Nanobody recognition of a DUF370 domain-containing protein

The surface that this nanobody covers on a DUF370 domain-containing protein from a Clostridiaceae bacterium combines charged helical faces, hydrophobic strand residues and a short loop. All structures and binding effects described here come from prediction, and none from laboratory measurement.

Target: MILHIGEEKVVFISDIITIMDIEKTTTSNNTREFLKRCEEKGMIKTIGSDIPKSFIVTMRNGKQTVYLSPISSATLNKRIMKETDDIRRILPNDRE

Starting nanobody: QVQLVESGGGLVQAGGSLRLSCAASGRTFSIYMMGWFRQAPGKEREFVAAISKTGSIIYYADSVKGRFTISRDNAKNTVYLQMNSLKPEDTAVYYCAADDRGGVGLNSEDDVAYWGQGTQVTVSS

Structure prediction before any mutation:
Amino acid sequence: MILHIGEEKVVFISDIITIMDIEKTTTSNNTREFLKRCEEKGMIKTIGSDIPKSFIVTMRNGKQTVYLSPISSATLNKRIMKETDDIRRILPNDRE
Amino acid sequence: QVQLVESGGGLVQAGGSLRLSCAASGRTFSIYMMGWFRQAPGKEREFVAAISKTGSIIYYADSVKGRFTISRDNAKNTVYLQMNSLKPEDTAVYYCAADDRGGVGLNSEDDVAYWGQGTQVTVSS
């Protein structure tokens, strides 16, 4: 299962550790320091050049990547739920 | 205790180009994000562009995407705004802005710790 996170970029849903809203969570010193350290370590990938609304933390093969996405965390979470629901509808109906 | 000084504004014909500069002085080690806002007559000040200290995070308002380019020279503590394909709608006072907290948040006035005095850009048709 994949998640479209803006432009033509996709990630595997199984690699996602967390999805966070930028405006609501960057009021925290801990979150700001986390993002700053991630940029200093070269872990940030920006999606296009639009104003970011969310960040997505992924882990794949021991490598952490933080994506800055112009898509809201609410929208991304709805997309994850729709992907899960579509898979369940197809699989249960196959051989009932 | 950071001061921001803009330069490079002026009068230009539509379709033309200008390059704005903003030099930071004082306790510049605390600055992480730098960027630009603008205020047209009778309108609220609006976000234009932002760039992180490493330059790896760059983003723009929709109205300037593809026409404006932000860049940064950390050795000079200076941020630049290259403005191409200028339109009369770009006429405004352009303000340099900086945060001192880190993260991705220099996209509203509430995120700004330091403002410059502004430089006038006028685009004639």
């Amino acid at each position: 299962m994949i998640l479209h996170i803006g432009e033509e970029k996709v990630v595997f849903i199984s690699d996602i550790i967390t999805i966070m809203d930028i405006e609501k969570t960057t009021t925290s010193n801990n979150t700001r320091e986390f993002l700053k350290r991630c940029e200093e370590k070269g872990m940030i990938k920006t999606i296009g050049s639009d104003i970011p609304k969310s960040f997505i933390v992924t882990m794949r093969n021991g490598k952490q990547t933080v994506y800055l996405s112009p898509i809201s965390s609410a929208t991304l979470n709805k997309r994850i739920m729709k992907e899960t629901d579509d898979i369940r509808r197809i699989l249960p109906n196959d051989r009932e | 205790q950071v001061q921001l000084v803009e330069s490079g504004g002026g009068l230009v014909q539509a379709g033309g180009s200008l390059r704005l500069s903003c030099a930071a002085s004082g306790r510049t080690f605390s600055i992480y994000m730098m960027g630009w806002f603008r205020q047209a007559p009778g309108k609220e000040r609006e976000f234009v562009a932002a760039i992180s200290k490493t330059g790896s995070i760059i983003y723009y308002a929709d109205s300037v995407k593809g026409r404006f380019t932000i860049s940064r020279d950390n050795a000079k503590n200076t941020v630049y705004l290259q403005m191409n394909s200028l339109k009369p709608e770009d006429t405004a006072v352009y303000y340099c802005a900086a945060d001192d907290r880190g993260g991705v948040g220099l996209n509203s006035e509430d995120d700004v710790a330091y403002w410059g005095q502004g430089t006038q850009v006028t685009v004639s048709s």

Numbering runs sequentially along each chain, without an antibody scheme, and all mutations are in the nanobody. At the outset, its Y32 in CDR1 and S52, T54 and S56 in CDR2 donate hydrogen bonds to target E39. Nanobody I57 rests against target E39, I44, T46 and L68, and V104 in CDR3 against target I22 and P52. Nanobody F47, Y59, Y60, K65 and N107 cover the target loop from S49 to P52. This sequence is the first working design.

F29→S, in CDR1, is predicted to leave binding essentially unchanged. Neither the aromatic ring nor the small hydroxyl side chain makes a steady contact with the target, and the mutation is not kept.

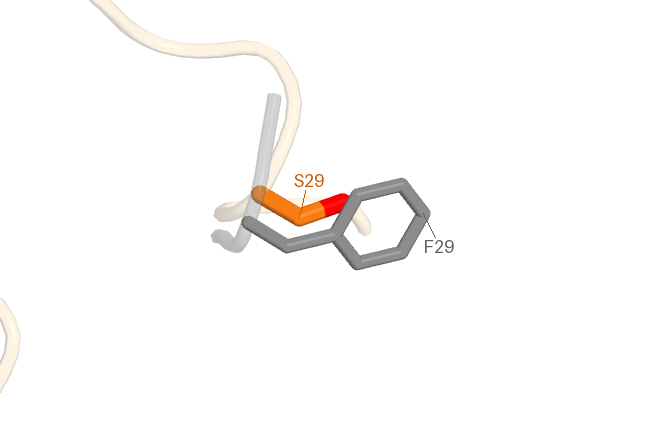
F29→S, with the old side chain in gray and the new in orange; target residues, blue in these close-ups, are too distant to appear. These views use one predicted model apiece and draw its polar contacts as dashes; the description keeps to bonds found in a majority of the models.

V104→M is predicted to weaken binding greatly. Valine fits against target I22 and P52, whereas methionine leaves the nanobody with no reliable placement. Both are hydrophobic, so the longer chain may simply not fit. Valine stays.

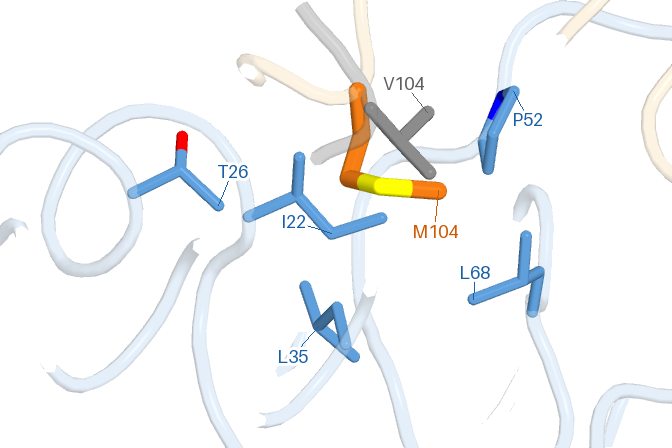
V104→M beside target I22, T26, L35, P52 and L68.

With T54→K + S108→R, the nanobody is predicted to bind better. In CDR2, K54 still lies against target E39, now hydrogen bonding to it through the backbone, and adds a bond to the backbone of target E40. In CDR3, R108 forms a salt bridge with target E23 where serine had no steady contact. Positive charge plausibly suits these acidic surroundings, though the two contributions cannot be separated. The pair enters the working design.

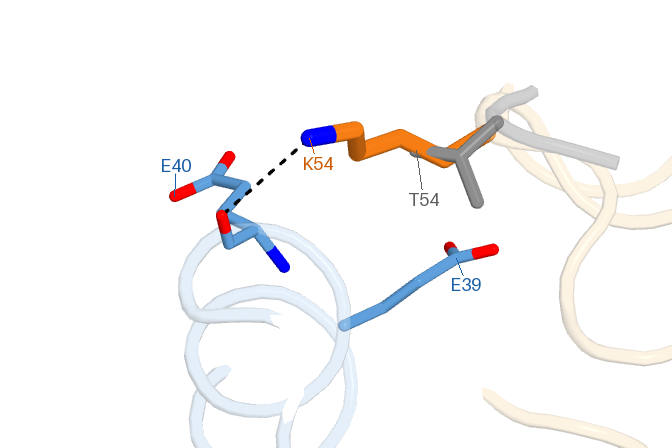
T54→K beside target E39 and E40.

F29→S, tried on this new background, is again computed to be neutral. The position remains out of contact with the target, and phenylalanine is retained.

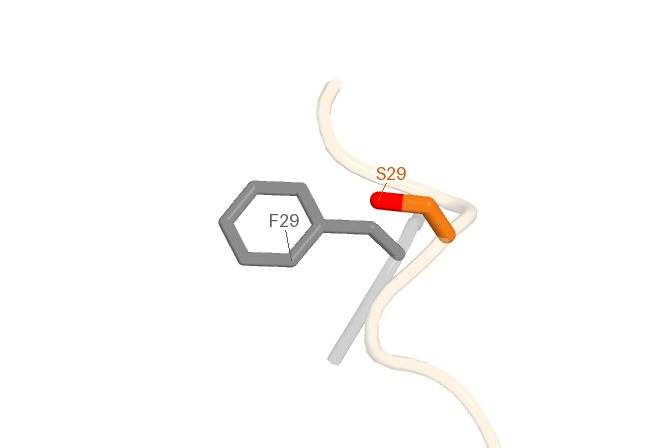
F29→S, with no target residue near enough to draw.

M33→L + G105→L is computed to be favorable. Position 33 in CDR1 has no steady target contact before or after. In CDR3, L105 settles against target I22 and E23, which glycine did not engage, and neighboring V104 trades target P52 for L35. The added hydrophobic contact is a likely explanation, but an indirect effect of L33 cannot be excluded. Both mutations are carried forward.

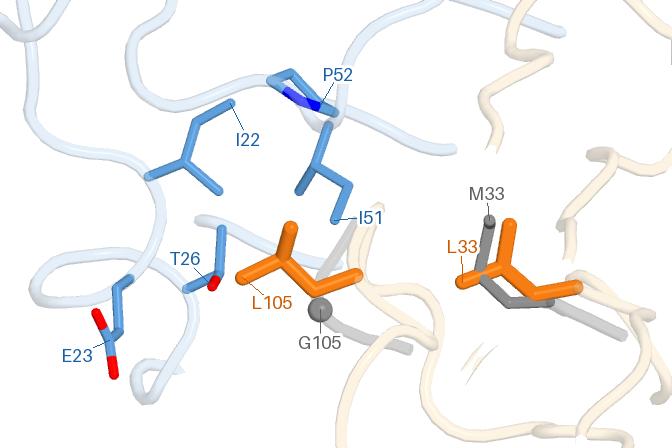
G105→L and M33→L, with target I22, E23, T26, I51 and P52.

I57→V, in CDR2, is predicted to bind far more weakly. Isoleucine at this stage contacts target L68, while valine reaches I44 and T46 as well. Elsewhere, however, nanobody Y32 loses its contact with target K36 and its hydrogen bond to E39. Removing one methyl group may shift how the nanobody sits, and I57 is kept.

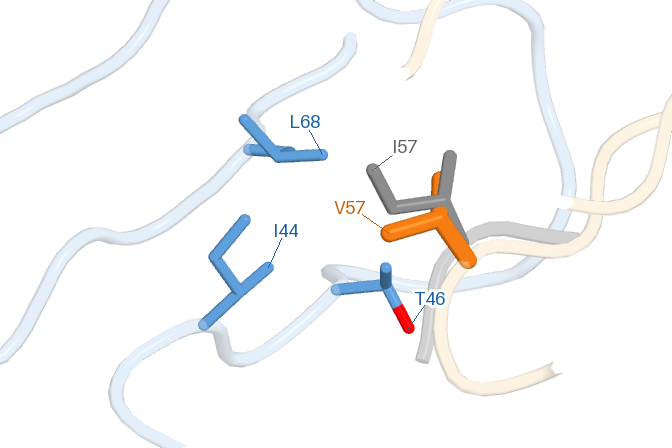
I57→V among target I44, T46 and L68.

S52→R + L105→M is predicted to bind much worse. The serine hydrogen bond to target E39 and the leucine contacts with target I22 and E23 give way to a complex too uncertain to interpret. Either mutation could be responsible, and neither is adopted.

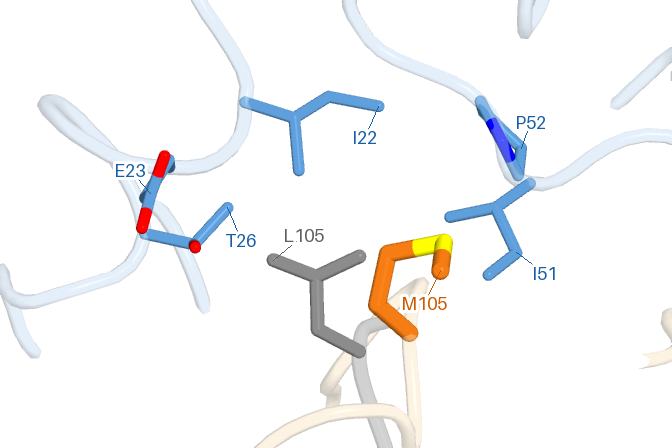
L105→M near target I22, E23, T26, I51 and P52.

S52→K on its own is computed to be strongly unfavorable, again without a dependable binding geometry. A positive charge might seem a natural partner for target E39, but the lysine and arginine results together suggest that there is room only for a small hydrogen bond donor. Serine remains.

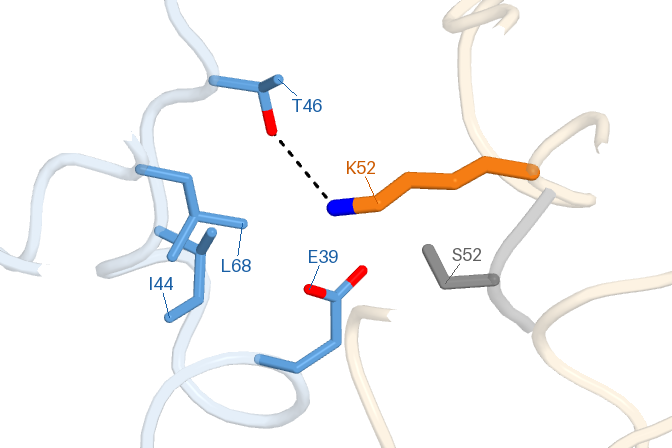
S52→K near target E39, I44, T46 and L68.

For I57→V + N107→S, the prediction is much weaker binding. V57 contacts target T46 and L68, and nanobody Y32 again lets go of target K36 and E39. In CDR3, serine only grazes target I51, against which asparagine rested. Since I57→V is already costly alone, the effect of S107 is unresolved. The working design stands.

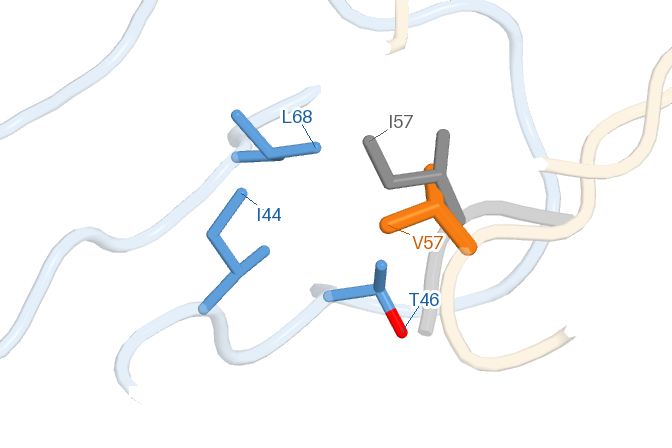
I57→V beside target I44, T46 and L68.

L105→Y is predicted to weaken binding. Tyrosine keeps the leucine contacts with target I22 and E23, extends to I51 and P52, and hydrogen bonds to the P52 backbone. These added contacts do not explain the decline, though the rigid ring may be harder to accommodate. Leucine is retained.

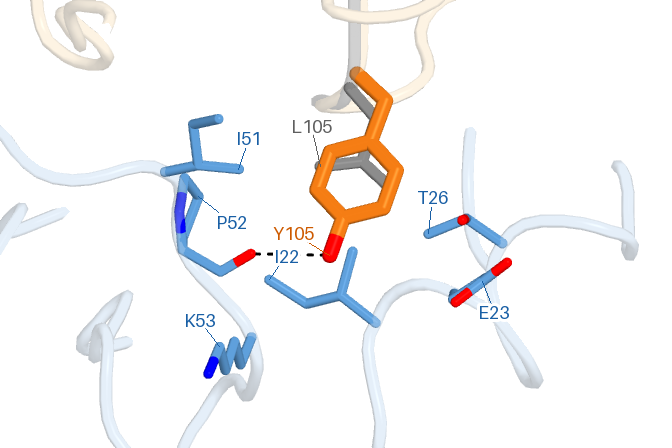
L105→Y with target I22, E23, T26, I51, P52 and K53.

G102→R + V104→I, both in CDR3, is computed to be highly unfavorable. Glycine only brushes target R32 and K36, whereas arginine presses its positive charge against R32. I104 keeps target L35 but exchanges I22 for L68, and nanobody Y32 loses its hold on target K36 and E39. Repulsion, crowding or both may be at work, and the pair is dropped.

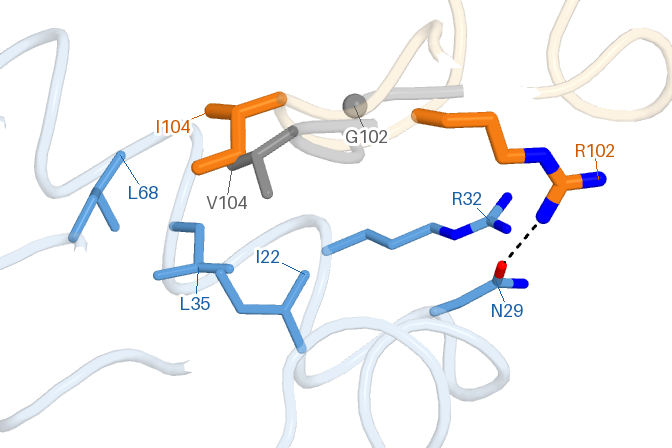
V104→I and G102→R, with target I22, N29, R32, L35 and L68.

G55→L + L105→V leaves predicted binding about where it was. In CDR2, L55 lacks the backbone hydrogen bond that glycine made to target E39, and V105 only skims target I22 and T26. Gains elsewhere, including a backbone hydrogen bond between nanobody G103 and target R32, may compensate. The working design does not change.

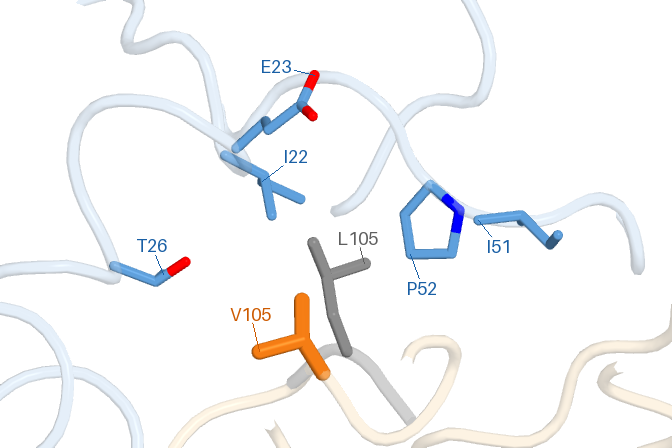
L105→V near target I22, E23, T26, I51 and P52.

I57→F is predicted to bind far worse. The ring keeps contact with target L68 and adds I44, so the contacts alone offer no explanation. With both a smaller and a larger residue faring poorly, this strand surface seems to select for the shape of isoleucine, which stays.

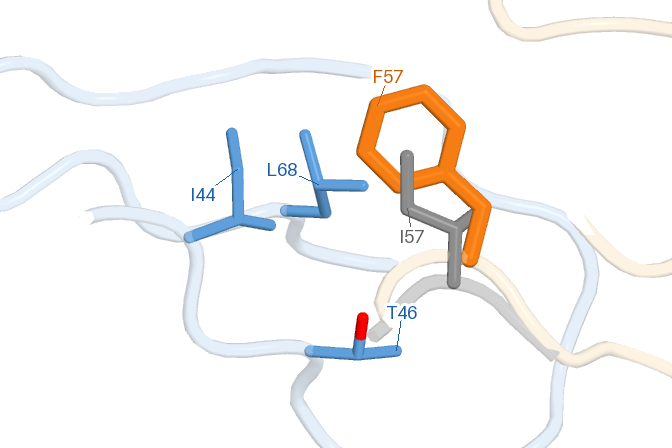
I57→F against target I44, T46 and L68.

G102→D is predicted to weaken binding sharply. Aspartate would seem to complement target R32 and K36, which glycine lightly touches, yet no trustworthy arrangement of the complex emerges. Designs with either charge here fare badly, suggesting that the loop needs the small size or backbone freedom of glycine. The mutation is discarded.

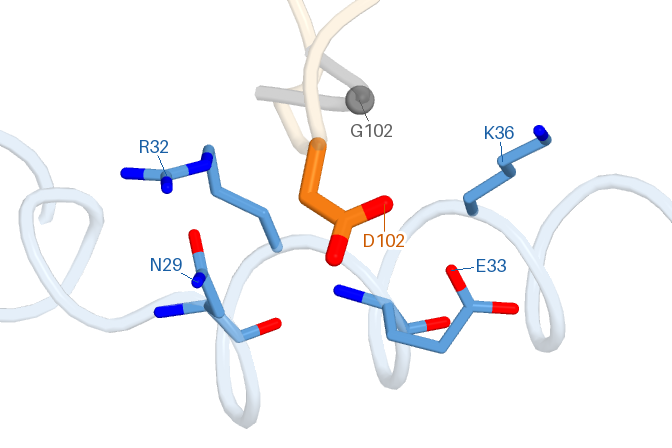
G102→D laid onto the earlier design's pose, near target N29, R32, E33 and K36.

With G55→M, the nanobody is predicted to bind more tightly. Methionine preserves the backbone hydrogen bond to target E39, which was lost in the design carrying L55, and nanobody V104 moves from target L35 back to P52. The new side chain makes no steady contact of its own, so the benefit may be indirect. M55 joins the working design.

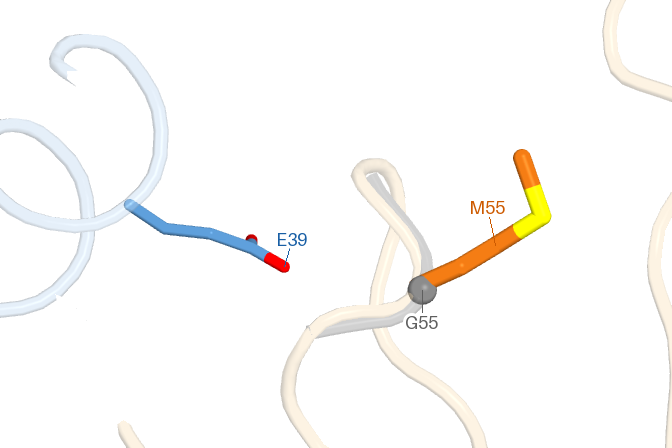
G55→M beside target E39.

M55→G + V104→L is computed to be very unfavorable. The restored glycine scarcely meets target E39, and L104 contacts target I22, L35 and L68 but loses P52. The drop exceeds the earlier gain from M55, which suggests that leucine also fits poorly. Neither change is kept.

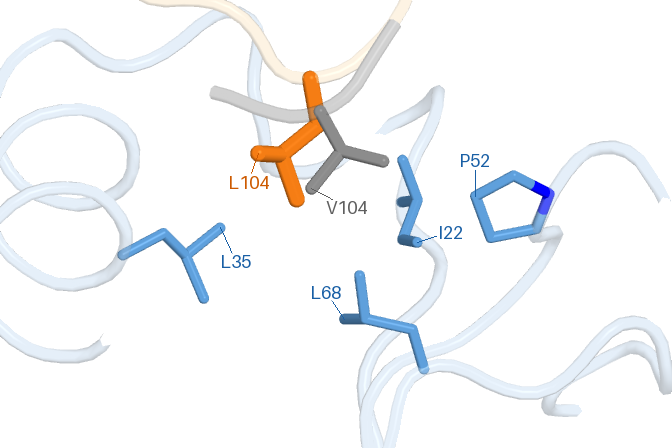
V104→L among target I22, L35, P52 and L68.

Y59→E + V104→D is predicted to bind far more weakly. In the working design, Y59 in CDR2 covers target I51 and P52, and V104 meets target I22, P52 and L68. With carboxylates at both positions, the complex cannot be placed with confidence. Burying charge against nonpolar surfaces is a probable cause, although the mutations are not tested apart. Both are set aside.

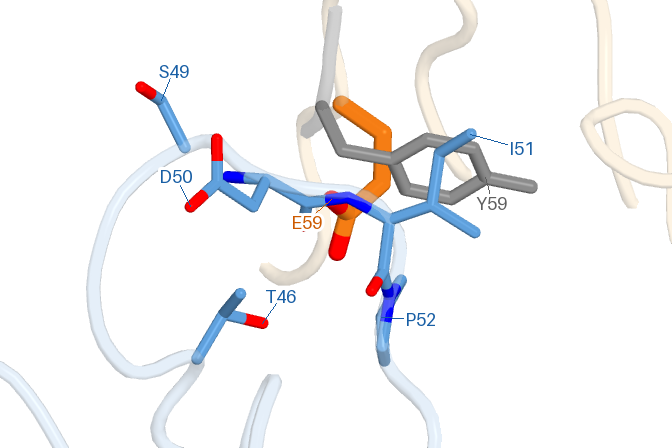
Y59→E laid onto the earlier design's pose, near target T46, S49, D50, I51 and P52.

S56→D, in CDR2, is predicted to weaken binding severely. Serine bonds to target E39 through both its hydroxyl and its backbone. Aspartate keeps a backbone bond to target T46 but loses those to E39 and places a like charge beside it, while nanobody M55 also loses its bond to E39. Repulsion probably disrupts this cluster of donors, and serine is retained.

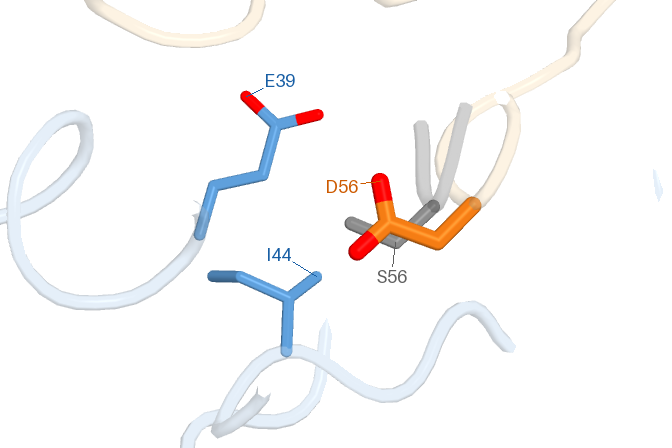
S56→D beside target E39 and I44.

The best design overall carries M33→L + T54→K + G55→M + G105→L + S108→R. It is predicted to bind far better than the starting nanobody, with a confidently modelled interface.

Final nanobody: QVQLVESGGGLVQAGGSLRLSCAASGRTFSIYLMGWFRQAPGKEREFVAAISKKMSIIYYADSVKGRFTISRDNAKNTVYLQMNSLKPEDTAVYYCAADDRGGVLLNREDDVAYWGQGTQVTVSS

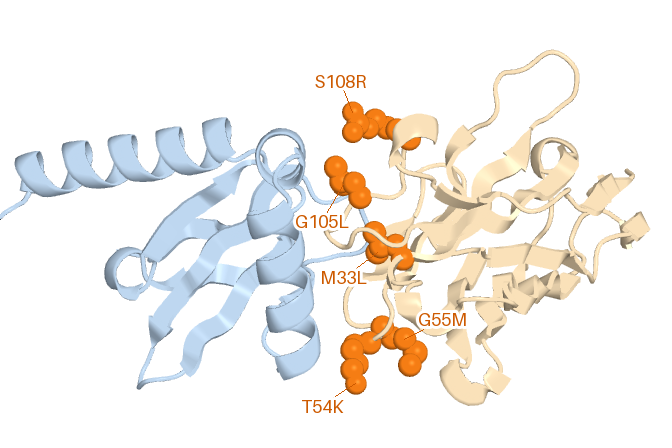
The final complex, with the target in pale blue, the nanobody in pale orange and the side chains that differ from the start as orange spheres.

The predictions favor a binder that surrounds target E39 with hydrogen bond donors: Y32, the small hydroxyls of S52 and S56, and the backbone of residues 54 to 56, with methionine preferred at 55. They favor closely fitted aliphatic side chains on the hydrophobic surface, with I57 against target I44 and L68, V104 against target I22, P52 and L68, and L105 against target I22 and E23. Positive charge at 54 and 108, tested only as a pair, suits the acidic sites at target E39 and E23. Nanobody Y59 and N107, with framework residues F47, Y60 and K65, maintain the cover over the target loop.

The same predictions argue against long basic residues at 52, an acid at 56, an aromatic ring at 105 and the replacement of G102. They are especially unforgiving at 57 and 104, where even designs with conservative hydrophobic substitutions fare poorly. On this surface, predicted binding appears to depend more on exact fit than on how many target residues a side chain touches.